Substitutions in an antibody Fv against a deaminase

Target, a deaminase or one domain of it: MAARSKSVFTNEAPRPIGPYSQAIVCGDFVFCSGQIGLDPIAGVIVGKTAGEQAERALLNLRAVLNTAGSELSHVVKVTLYLKSMKDFDEVNQVYARHFSDGKPARSTVEVSELPKNALVEIDAIAEVR

Starting Fv, with each chain numbered sequentially: VH: EVQLQQSGAELVRPGALVKLSCKASGFIFTSSNIHWVKQRPEQGLELIGWIDLWEGVAIYDPKFQDKASITADTSSNTAYLQLSSLTSEDTAVYYCARLADDMEIYWGQGTTLTVSS VL: DIKMTQSPSSMSASLGESVTITCKASRDVKNYLSWYQQKPWKSPKTLIYYKNRLADGVPSRFSGSGSGQDYSLTISSLESDDTATYYCLQYYLQIWTFGSGTKLELK

A model of the two together, with the target as the first chain:
Amino acid sequence: MAARSKSVFTNEAPRPIGPYSQAIVCGDFVFCSGQIGLDPIAGVIVGKTAGEQAERALLNLRAVLNTAGSELSHVVKVTLYLKSMKDFDEVNQVYARHFSDGKPARSTVEVSELPKNALVEIDAIAEVR
Amino acid sequence: EVQLQQSGAELVRPGALVKLSCKASGFIFTSSNIHWVKQRPEQGLELIGWIDLWEGVAIYDPKFQDKASITADTSSNTAYLQLSSLTSEDTAVYYCARLADDMEIYWGQGTTLTVSS
Amino acid sequence: DIKMTQSPSSMSASLGESVTITCKASRDVKNYLSWYQQKPWKSPKTLIYYKNRLADGVPSRFSGSGSGQDYSLTISSLESDDTATYYCLQYYLQIWTFGSGTKLELK
């Protein structure tokens, strides 16, 4: 019973409406829930394009990571979930701006549907500083 | 264009149950939340609660917790407000509303409920 | 829970005047505040959202200002069509709280 996990919460990222945490800190790692382009306060998707939604999703992810004692530069794994692979270049352009210092391992997949009909979802695993 | 169409006026007796509807069009239903708002004459506007249409989870203002039930049918793009144990205090206009991605709130036309013995 | 205090509850003003309606929140609502106009037998109409953004089709003589806990709606160059009840709404953290309303009558 030595390994206890701790949930992460911040108002600077969307409030969980369902049975999940924004992230879990376990040992030296932060396991983030996937983020979509929700405005963290109003709870609505912002942006009409996948790039705009990716920007908001990455800002949400950054807020969660910062609260967990981490940051985007400490991310070691990312998964990109795209509604359409046609949006990859647009999302990747936004992604590159946020991961300019470190380049985490990454998976990219196309999915049939995302929560709230989002165009992109991004999750991450990071090291606690 | 108006994108929330509410059901027609209701005249009901005390103690009854009523189910009001709000049909959405012109946006992706499950990408939004639908809020329900009560307005009595001279009493202003009160939030009843809202439903997250993706999760299917309704959240209520505490004073409506035992009065209201908010549901939705995603196949018909319709949200519902059910009110139980009706009294004269429930006589009001009821609105559905949607907070859109531009941060603007779009209102349904309202449904008048009259509770009369 | 966030409480809203709207003032005044009613007012009369003359054509061409400028009026200001205020709302005070019980905590910082981070500019998540909007203003609505409601005429008898009609649903609320958005005037201002996110503190100072003008809704489409709303004349620029309507303006919003404020920050933190204190917000104002100013209506300049009043016209007879401005007779209505005005409400503020805070929607910080998805918890909606309305002001009690301000009835504006033109003389």
């Amino acid at each position: 019973m030595a390994a206890r996990s701790k949930s992460v919460f911040t108002n600077e990222a969307p409030r969980p409406i369902g049975p999940y945490s924004q992230a879990i800190v376990c040992g030296d790692f932060v396991f983030c829930s996937g983020q979509i382009g929700l405005d963290p306060i109003a709870g609505v998707i912002v942006g009409k394009t996948a790039g705009e939604q990716a920007e908001r999703a990455l800002l949400n992810l950054r807020a969660v990571l910062n609260t967990a004692g981490s940051e985007l530069s400490h991310v070691v794994k990312v998964t990109l979930y795209l509604k359409s692979m046609k949006d990859f270049d647009e999302v990747n352009q936004v992604y590159a701006r946020h991961f300019s210092d470190g380049k985490p391992a990454r998976s990219t997949v196309e999915v049939s549907e995302l929560p709230k009909n989002a165009l992109v979802e991004i999750d991450a695993i990071a090291e606690v500083r | 264009e108006v994108q929330l169409q509410q059901s027609g006026a209701e005249l009901v007796r005390p103690g009854a149950l009523v189910k009001l509807s709000c049909k959405a069009s012109g946006f992706i239903f499950t990408s939004s939340n639908i809020h329900w708002v009560k307005q009595r004459p001279e009493q202003g506007l009160e939030l009843i609660g809202w439903i997250d249409l993706w999760e299917g989870v309704a959240i209520y203002d505490p004073k409506f917790q035992d009065k209201a039930s908010i549901t939705a049918d995603t196949s018909s793009n319709t949200a519902y407000l059910q009110l139980s144990s009706l009294t004269s205090e429930d006589t009001a206009v009821y609105y559905c509303a949607r907070l859109a991605d531009d941060m603007e709130i779009y209102w349904g036309q309202g449904t008048t409920l009259t509770v009369s013995s | 829970d966030i409480k809203m205090t709207q003032s005044p509850s009613s007012m009369s003003a003359s054509l061409g005047e400028s009026v200001t309606i205020t709302c005070k929140a019980s905590r910082d609502v981070k500019n998540y505040l909007s203003w609505y106009q409601q005429k008898p037998w009609k649903s609320p109409k958005t005037l201002i959202y996110y503190k100072n953004r003008l809704a489409d089709g709303v004349p620029s003589r309507f303006s919003g200002s404020g920050s933190g806990q204190d917000y104002s709606l100013t209506i300049s160059s009043l016209e007879s069509d401005d007779t209505a009840t005005y409400y503020c709404l805070q929607y910080y953290l998805q918890i909606w709280t309305f002001g009690s309303g301000t009835k504006l009558e033109l003389k």

Every structure and binding outcome described here was predicted by computation, and none was measured.

Trial 1 made heavy Leu99→Ile in CDR-H3 and light Lys30→Arg in CDR-L1. Computed binding went up, and this design became the reference. Light Arg30 formed a salt bridge with target Glu12, where lysine had found no lasting partner, perhaps because arginine reaches slightly farther. Heavy Ile99 kept leucine's contact with target Val44 but lost Ala42. Light Gln94 traded target Ala42 for Arg15, and light Leu93 left target Asn11. The salt bridge was a plausible source of the gain, though neither substitution was tested alone.

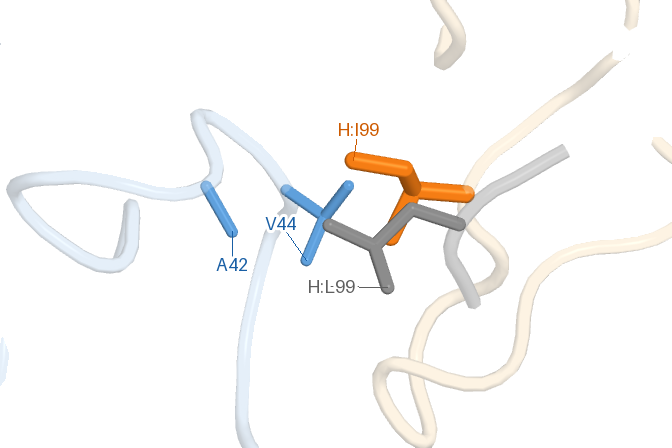
Heavy Leu99→Ile beside target Ala42 and Val44, with the old side chain gray, the new one orange and target residues blue. In every panel, a dashed line is a polar contact in that particular model; the text goes by what most predictions agree on, which may be fewer bonds.

Trial 2 made heavy Trp50→Thr in CDR-H2. Computed binding was about the same, and the reference was kept. Tryptophan had rested against target Ile17, while the smaller threonine made no consistent contact. That contact seemed dispensable, possibly because other CDR-H2 residues also covered Ile17.

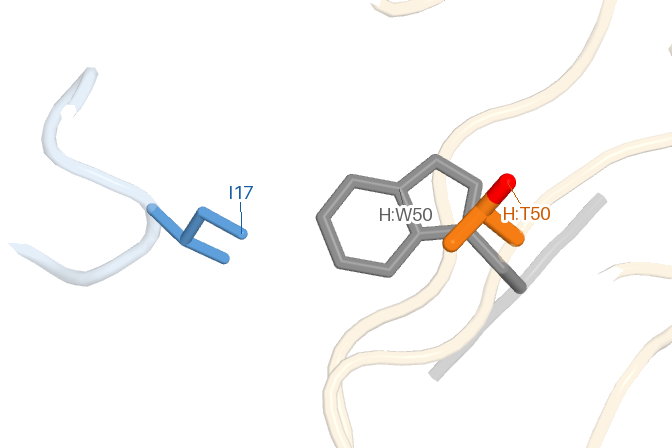
Heavy Trp50→Thr near target Ile17.

Trial 3 made heavy Trp54→Gln, also in CDR-H2. Computed binding went down sharply, so tryptophan stayed. Its broad ring had lain across target Glu113, Leu114, Pro115 and Lys116, and with glutamine the Fv could not be placed reliably. A slim polar side chain apparently could not replace that flat, largely nonpolar surface.

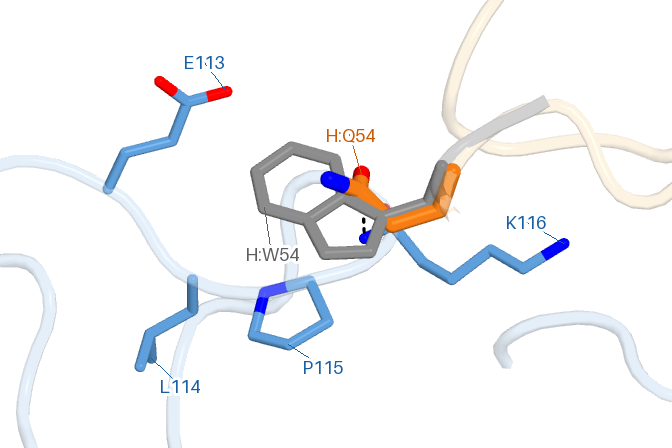
Heavy Trp54→Gln with target Glu113, Leu114, Pro115 and Lys116.

Trial 4 paired heavy Asn33→Arg in CDR-H1 with heavy Asp101→Thr in CDR-H3. Computed binding went down, and neither was kept. Heavy Asn33 had hydrogen-bonded to target Lys116, whereas arginine put a positive charge beside that lysine. Heavy Thr101 only grazed target Val44 and Ile45, giving up aspartate's salt bridge with Lys48. Heavy Trp50 also lost target Ile17. Either electrostatic change could have hurt.

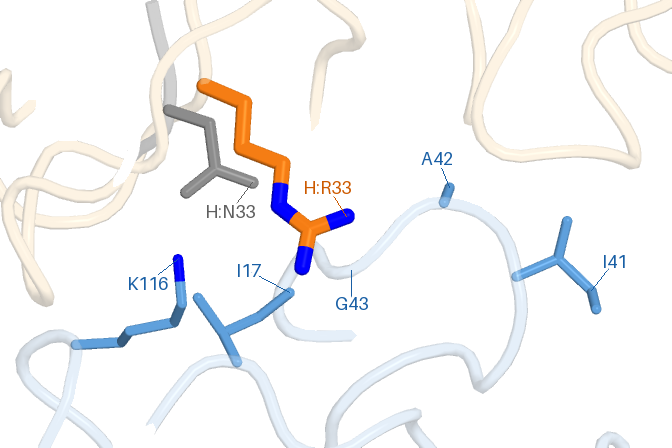
Heavy Asn33→Arg among target Ile17, Ile41, Ala42, Gly43 and Lys116.

Trial 5 combined heavy Val57→Ile in CDR-H2 and heavy Met103→Phe in CDR-H3. Computed binding went up, making this the reference. Heavy Ile57 met target Ile17, as valine had. Heavy Phe103 kept methionine's contacts with target Asp39 and Ala42 and added Val44 and Val46, nonpolar partners well suited to a ring. Light Tyr32 gained target Ala42, and light Leu93 settled against target Ile41 with a backbone hydrogen bond, while light Gln94 lost target Arg15. Fuller hydrophobic packing probably helped, but the credit could not be divided.

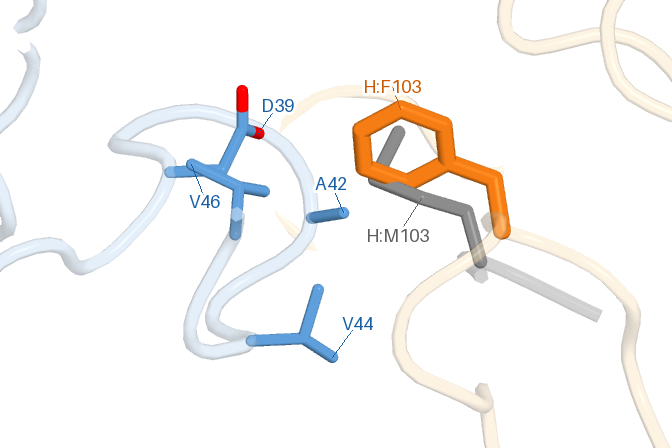
Heavy Met103→Phe with target Asp39, Ala42, Val44 and Val46.

Trial 6 made heavy Ser31→Arg in CDR-H1 and light Tyr92→Phe in CDR-L3. Computed binding went down steeply, and the reference stood. Heavy Ser31 had sat against target Lys116 and light Tyr92 against target Ile41, but the variant gave no dependable complex. A long cation beside a lysine seemed more disruptive than a missing hydroxyl, although the pair left that unproven.

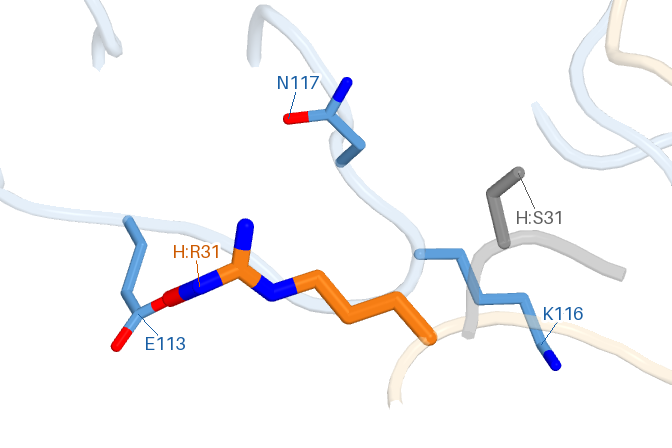
Heavy Ser31→Arg near target Glu113, Lys116 and Asn117.

Trial 7 made heavy Ile99→Val in CDR-H3. Computed binding held about level, and isoleucine was retained. Both side chains touched target Val44, suggesting that a smaller branched hydrocarbon sufficed here.

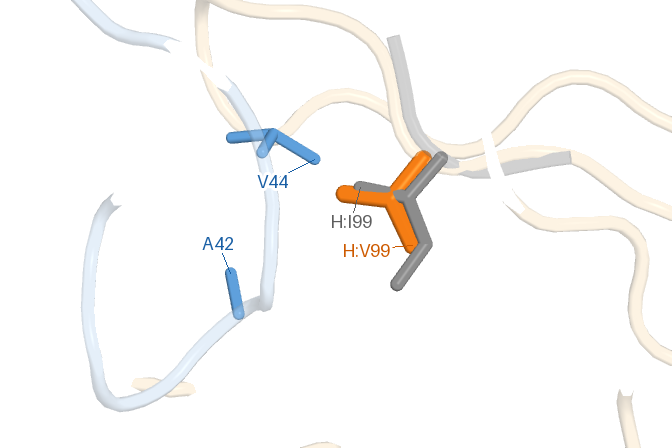
Heavy Ile99→Val beside target Ala42 and Val44.

Trial 8 joined heavy Thr30→Trp in CDR-H1 with heavy Trp54→His in CDR-H2. Computed binding went far down, and both were discarded. The reference had a hydrogen bond from heavy Thr30 to target Asn117 and heavy Trp54 spread over target Glu113 to Lys116; the variant's placement was uncertain. Given trial 3, losing the large ring might have been enough, so the effect of bulk at heavy position 30 remained unknown.

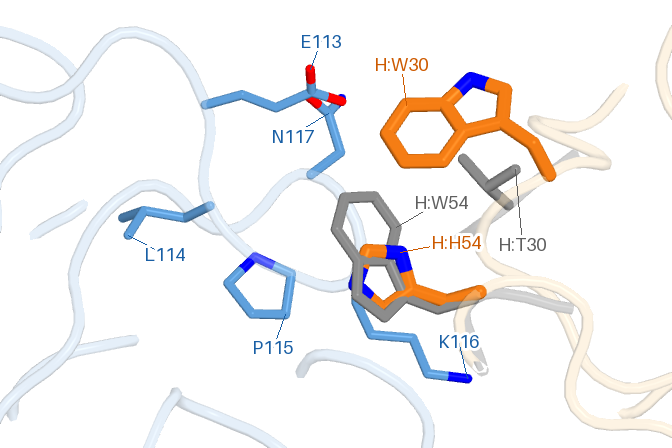
Heavy Trp54→His and Thr30→Trp along target Glu113 to Asn117.

Trial 9 made heavy Thr30→Asp and heavy Ser32→Asp, both in CDR-H1. Computed binding went down, leaving the reference in place. Heavy Asp30 preserved the hydrogen bond to target Asn117, and heavy Asp32, like serine, only brushed target Lys116. The contacts did not explain the decline, though the new charges may have paid a desolvation cost without gaining a salt bridge.

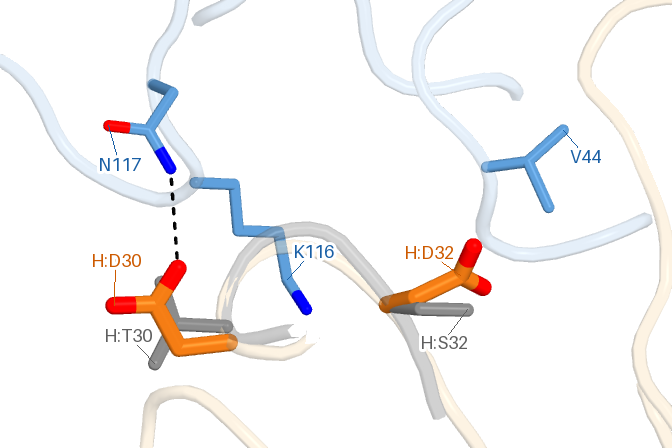
Heavy Thr30→Asp and Ser32→Asp with target Val44, Lys116 and Asn117.

Trial 10 made heavy Asn33→Pro in CDR-H1 and light Tyr92→Trp in CDR-L3. There was a large drop in computed binding, and neither went forward. Proline, which has no polar side-chain group, lost the hydrogen bond to target Lys116 and just skimmed Gly43; it may also have strained the loop. Light Trp92 still met target Ile41, but light Leu93 lost its packing there, while heavy Ile99 gained target Ala42. Either substitution could have been responsible.

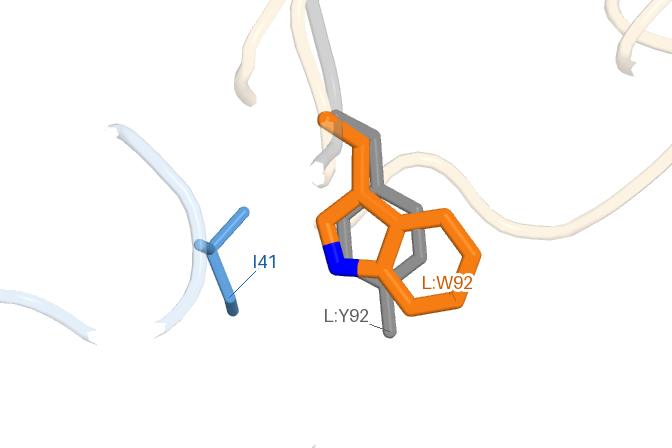
Light Tyr92→Trp beside target Ile41.

Trial 11 made heavy Thr30→Ser in CDR-H1 and heavy Ile57→Val in CDR-H2. Computed binding went down, so the reference was unchanged. Despite keeping a hydroxyl, heavy Ser30 did not sustain the hydrogen bond to target Asn117, and heavy Asn33 lost its bond to target Lys116. Heavy Val57 still touched target Ile17. Each substitution removed just one carbon, which may have loosened the fit of either loop.

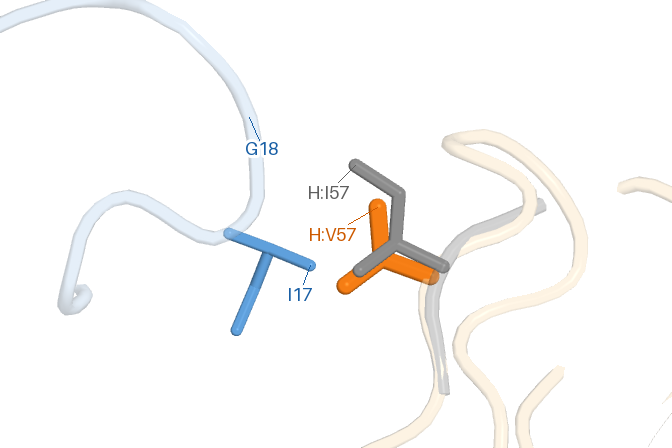
Heavy Ile57→Val near target Ile17 and Gly18.

Trial 12 combined heavy Asp52→Arg in CDR-H2 with heavy Ile99→Phe in CDR-H3. Computed binding went down heavily, and the pair was dropped. Heavy Asp52 had touched target Ile17 and formed a salt bridge with Lys116, and heavy Ile99 had met target Val44. No trustworthy arrangement emerged for the variant. Charge reversal beside Lys116 was a likely cause, though phenylalanine might also have crowded its site.

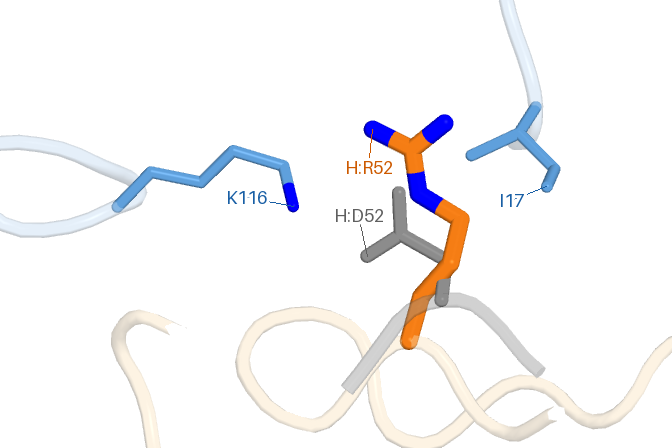
Heavy Asp52→Arg with target Ile17 and Lys116.

Trial 13 made heavy Ile28→Leu in CDR-H1 and heavy Asp101→Lys in CDR-H3. Computed binding again went far down, and the reference remained. Heavy Leu28 kept the contact with target Asn117. In this reference heavy Asp101 only grazed target Val44, Ile45 and Val46, and lysine was similarly marginal. Light Tyr32, however, lost target Ala42, and light Leu93 lost both its packing and its backbone bond with target Ile41. A positive charge near target Lys48 may have displaced the Fv, but this was not isolated.

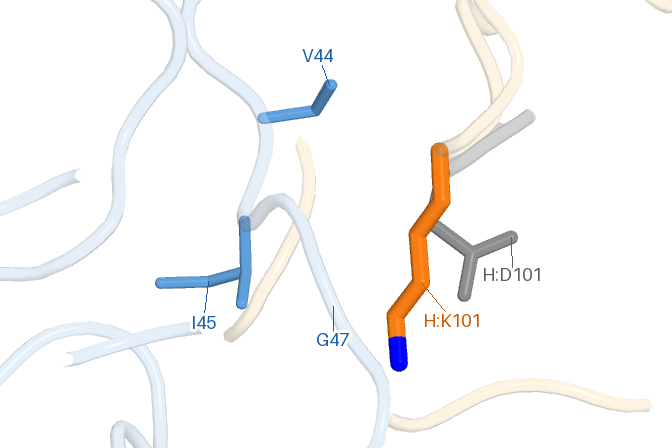
Heavy Asp101→Lys near target Val44, Ile45 and Gly47.

Trial 14 made light Tyr91→Phe in CDR-L3. Computed binding went up, and the variant became the reference. Tyrosine had scarcely reached target Ile41, whereas phenylalanine sat against Ala42, and light Tyr32 gained packing with target Asp39. Removing the hydroxyl presumably let the ring settle more comfortably beside this nonpolar part of the loop.

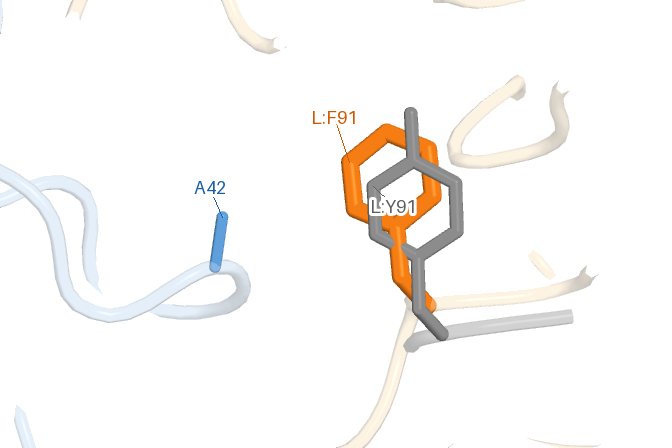
Light Tyr91→Phe beside target Ala42.

Trial 15 made heavy Phe103→Tyr in CDR-H3 and light Arg30→Ile in CDR-L1. Computed binding went down, and both were set aside. Heavy Tyr103 added a hydrogen bond to target Asp39 but lost Val46. Light Ile30, being uncharged, gave up the salt bridge with target Glu12 and found no replacement. The new hydrogen bond apparently did not make up for these losses.

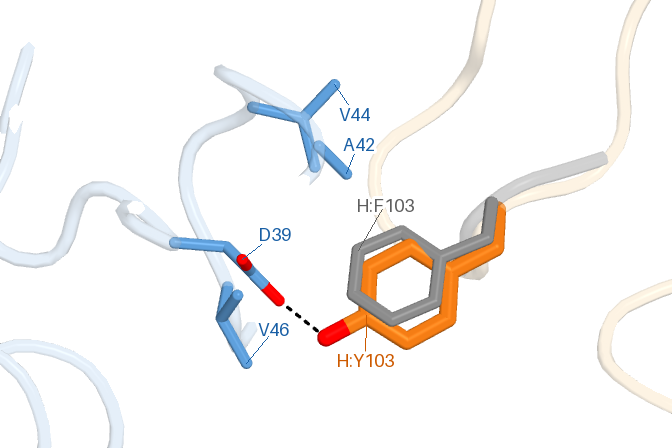
Heavy Phe103→Tyr with target Asp39, Ala42, Val44 and Val46.

Trial 16 paired heavy Ser32→Asn in CDR-H1 with light Leu33→Phe in CDR-L1. Computed binding went up, and this design took over as the reference. Heavy Asn32 was as marginal to target Lys116 as serine had been, and neither residue at light position 33 engaged the target. The contacts offered no explanation; better support of the loops from within was one possibility.

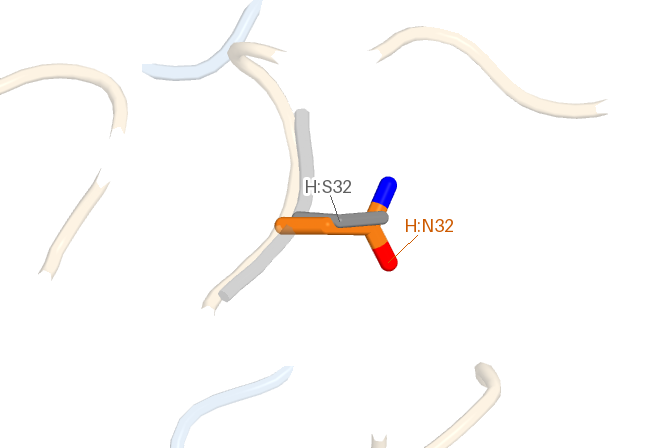
Heavy Ser32→Asn, with no target residue close enough to be drawn.

Trial 17 made heavy Ser31→Gln in CDR-H1 and light Arg30→Lys in CDR-L1. Computed binding went down markedly, and neither was adopted. Heavy Ser31 had hydrogen-bonded to target Asn117 and the backbone of Lys116. Glutamine kept the backbone bond and touched target Ile45 and Lys116, but lost the bond to Asn117. Heavy Asn33 also lost its bond to target Lys116, and heavy Trp54 left target Leu114, suggesting that the longer side chain disturbed its neighbors. Light Lys30 again failed to pair with target Glu12, so both substitutions may have contributed.

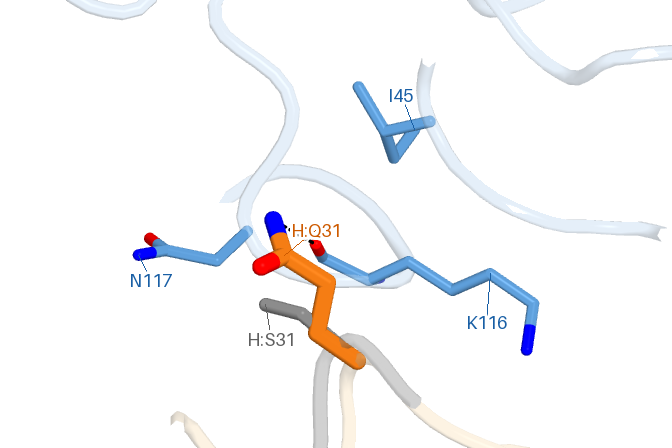
Heavy Ser31→Gln with target Ile45, Lys116 and Asn117.

The best design was that of trial 16, with a confidently modelled interface and computed binding far above the start. It carried heavy Ser32→Asn, Val57→Ile, Leu99→Ile and Met103→Phe, and light Lys30→Arg, Leu33→Phe and Tyr91→Phe.

Final Fv: VH: EVQLQQSGAELVRPGALVKLSCKASGFIFTSNNIHWVKQRPEQGLELIGWIDLWEGIAIYDPKFQDKASITADTSSNTAYLQLSSLTSEDTAVYYCARIADDFEIYWGQGTTLTVSS VL: DIKMTQSPSSMSASLGESVTITCKASRDVRNYFSWYQQKPWKSPKTLIYYKNRLADGVPSRFSGSGSGQDYSLTISSLESDDTATYYCLQFYLQIWTFGSGTKLELK

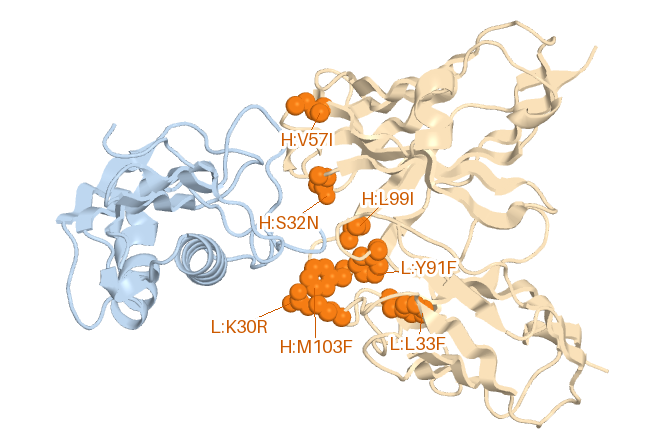
The final complex, with the target pale blue, the Fv pale orange and side chains that differ from the start as orange spheres.

Along target Glu113 to Asn117, the predictions favored the broad ring of heavy Trp54, the clearest single requirement. They also favored compact polar partners: heavy Asp52 and Asn33 for target Lys116, and heavy Thr30 and Ser31 for target Asn117. At target Ile17, heavy Ile57 was part of the best design, while heavy Trp50 was replaceable.

Along target Asp39 to Val46, the predictions favored hydrophobic packing from heavy Phe103, isoleucine or valine at heavy position 99, and light Tyr32, Tyr92 and Leu93, with phenylalanine preferred to tyrosine at light position 91. At the edges, they favored light Arg30 for target Glu12 and heavy Asp101 for target Lys48.

The predictions argued against smaller, more polar replacements for heavy Trp54, positive charges near the target's lysines, long side chains at heavy position 31, and unpaired acids in CDR-H1. All but the first of these came from paired substitutions and were correspondingly less certain.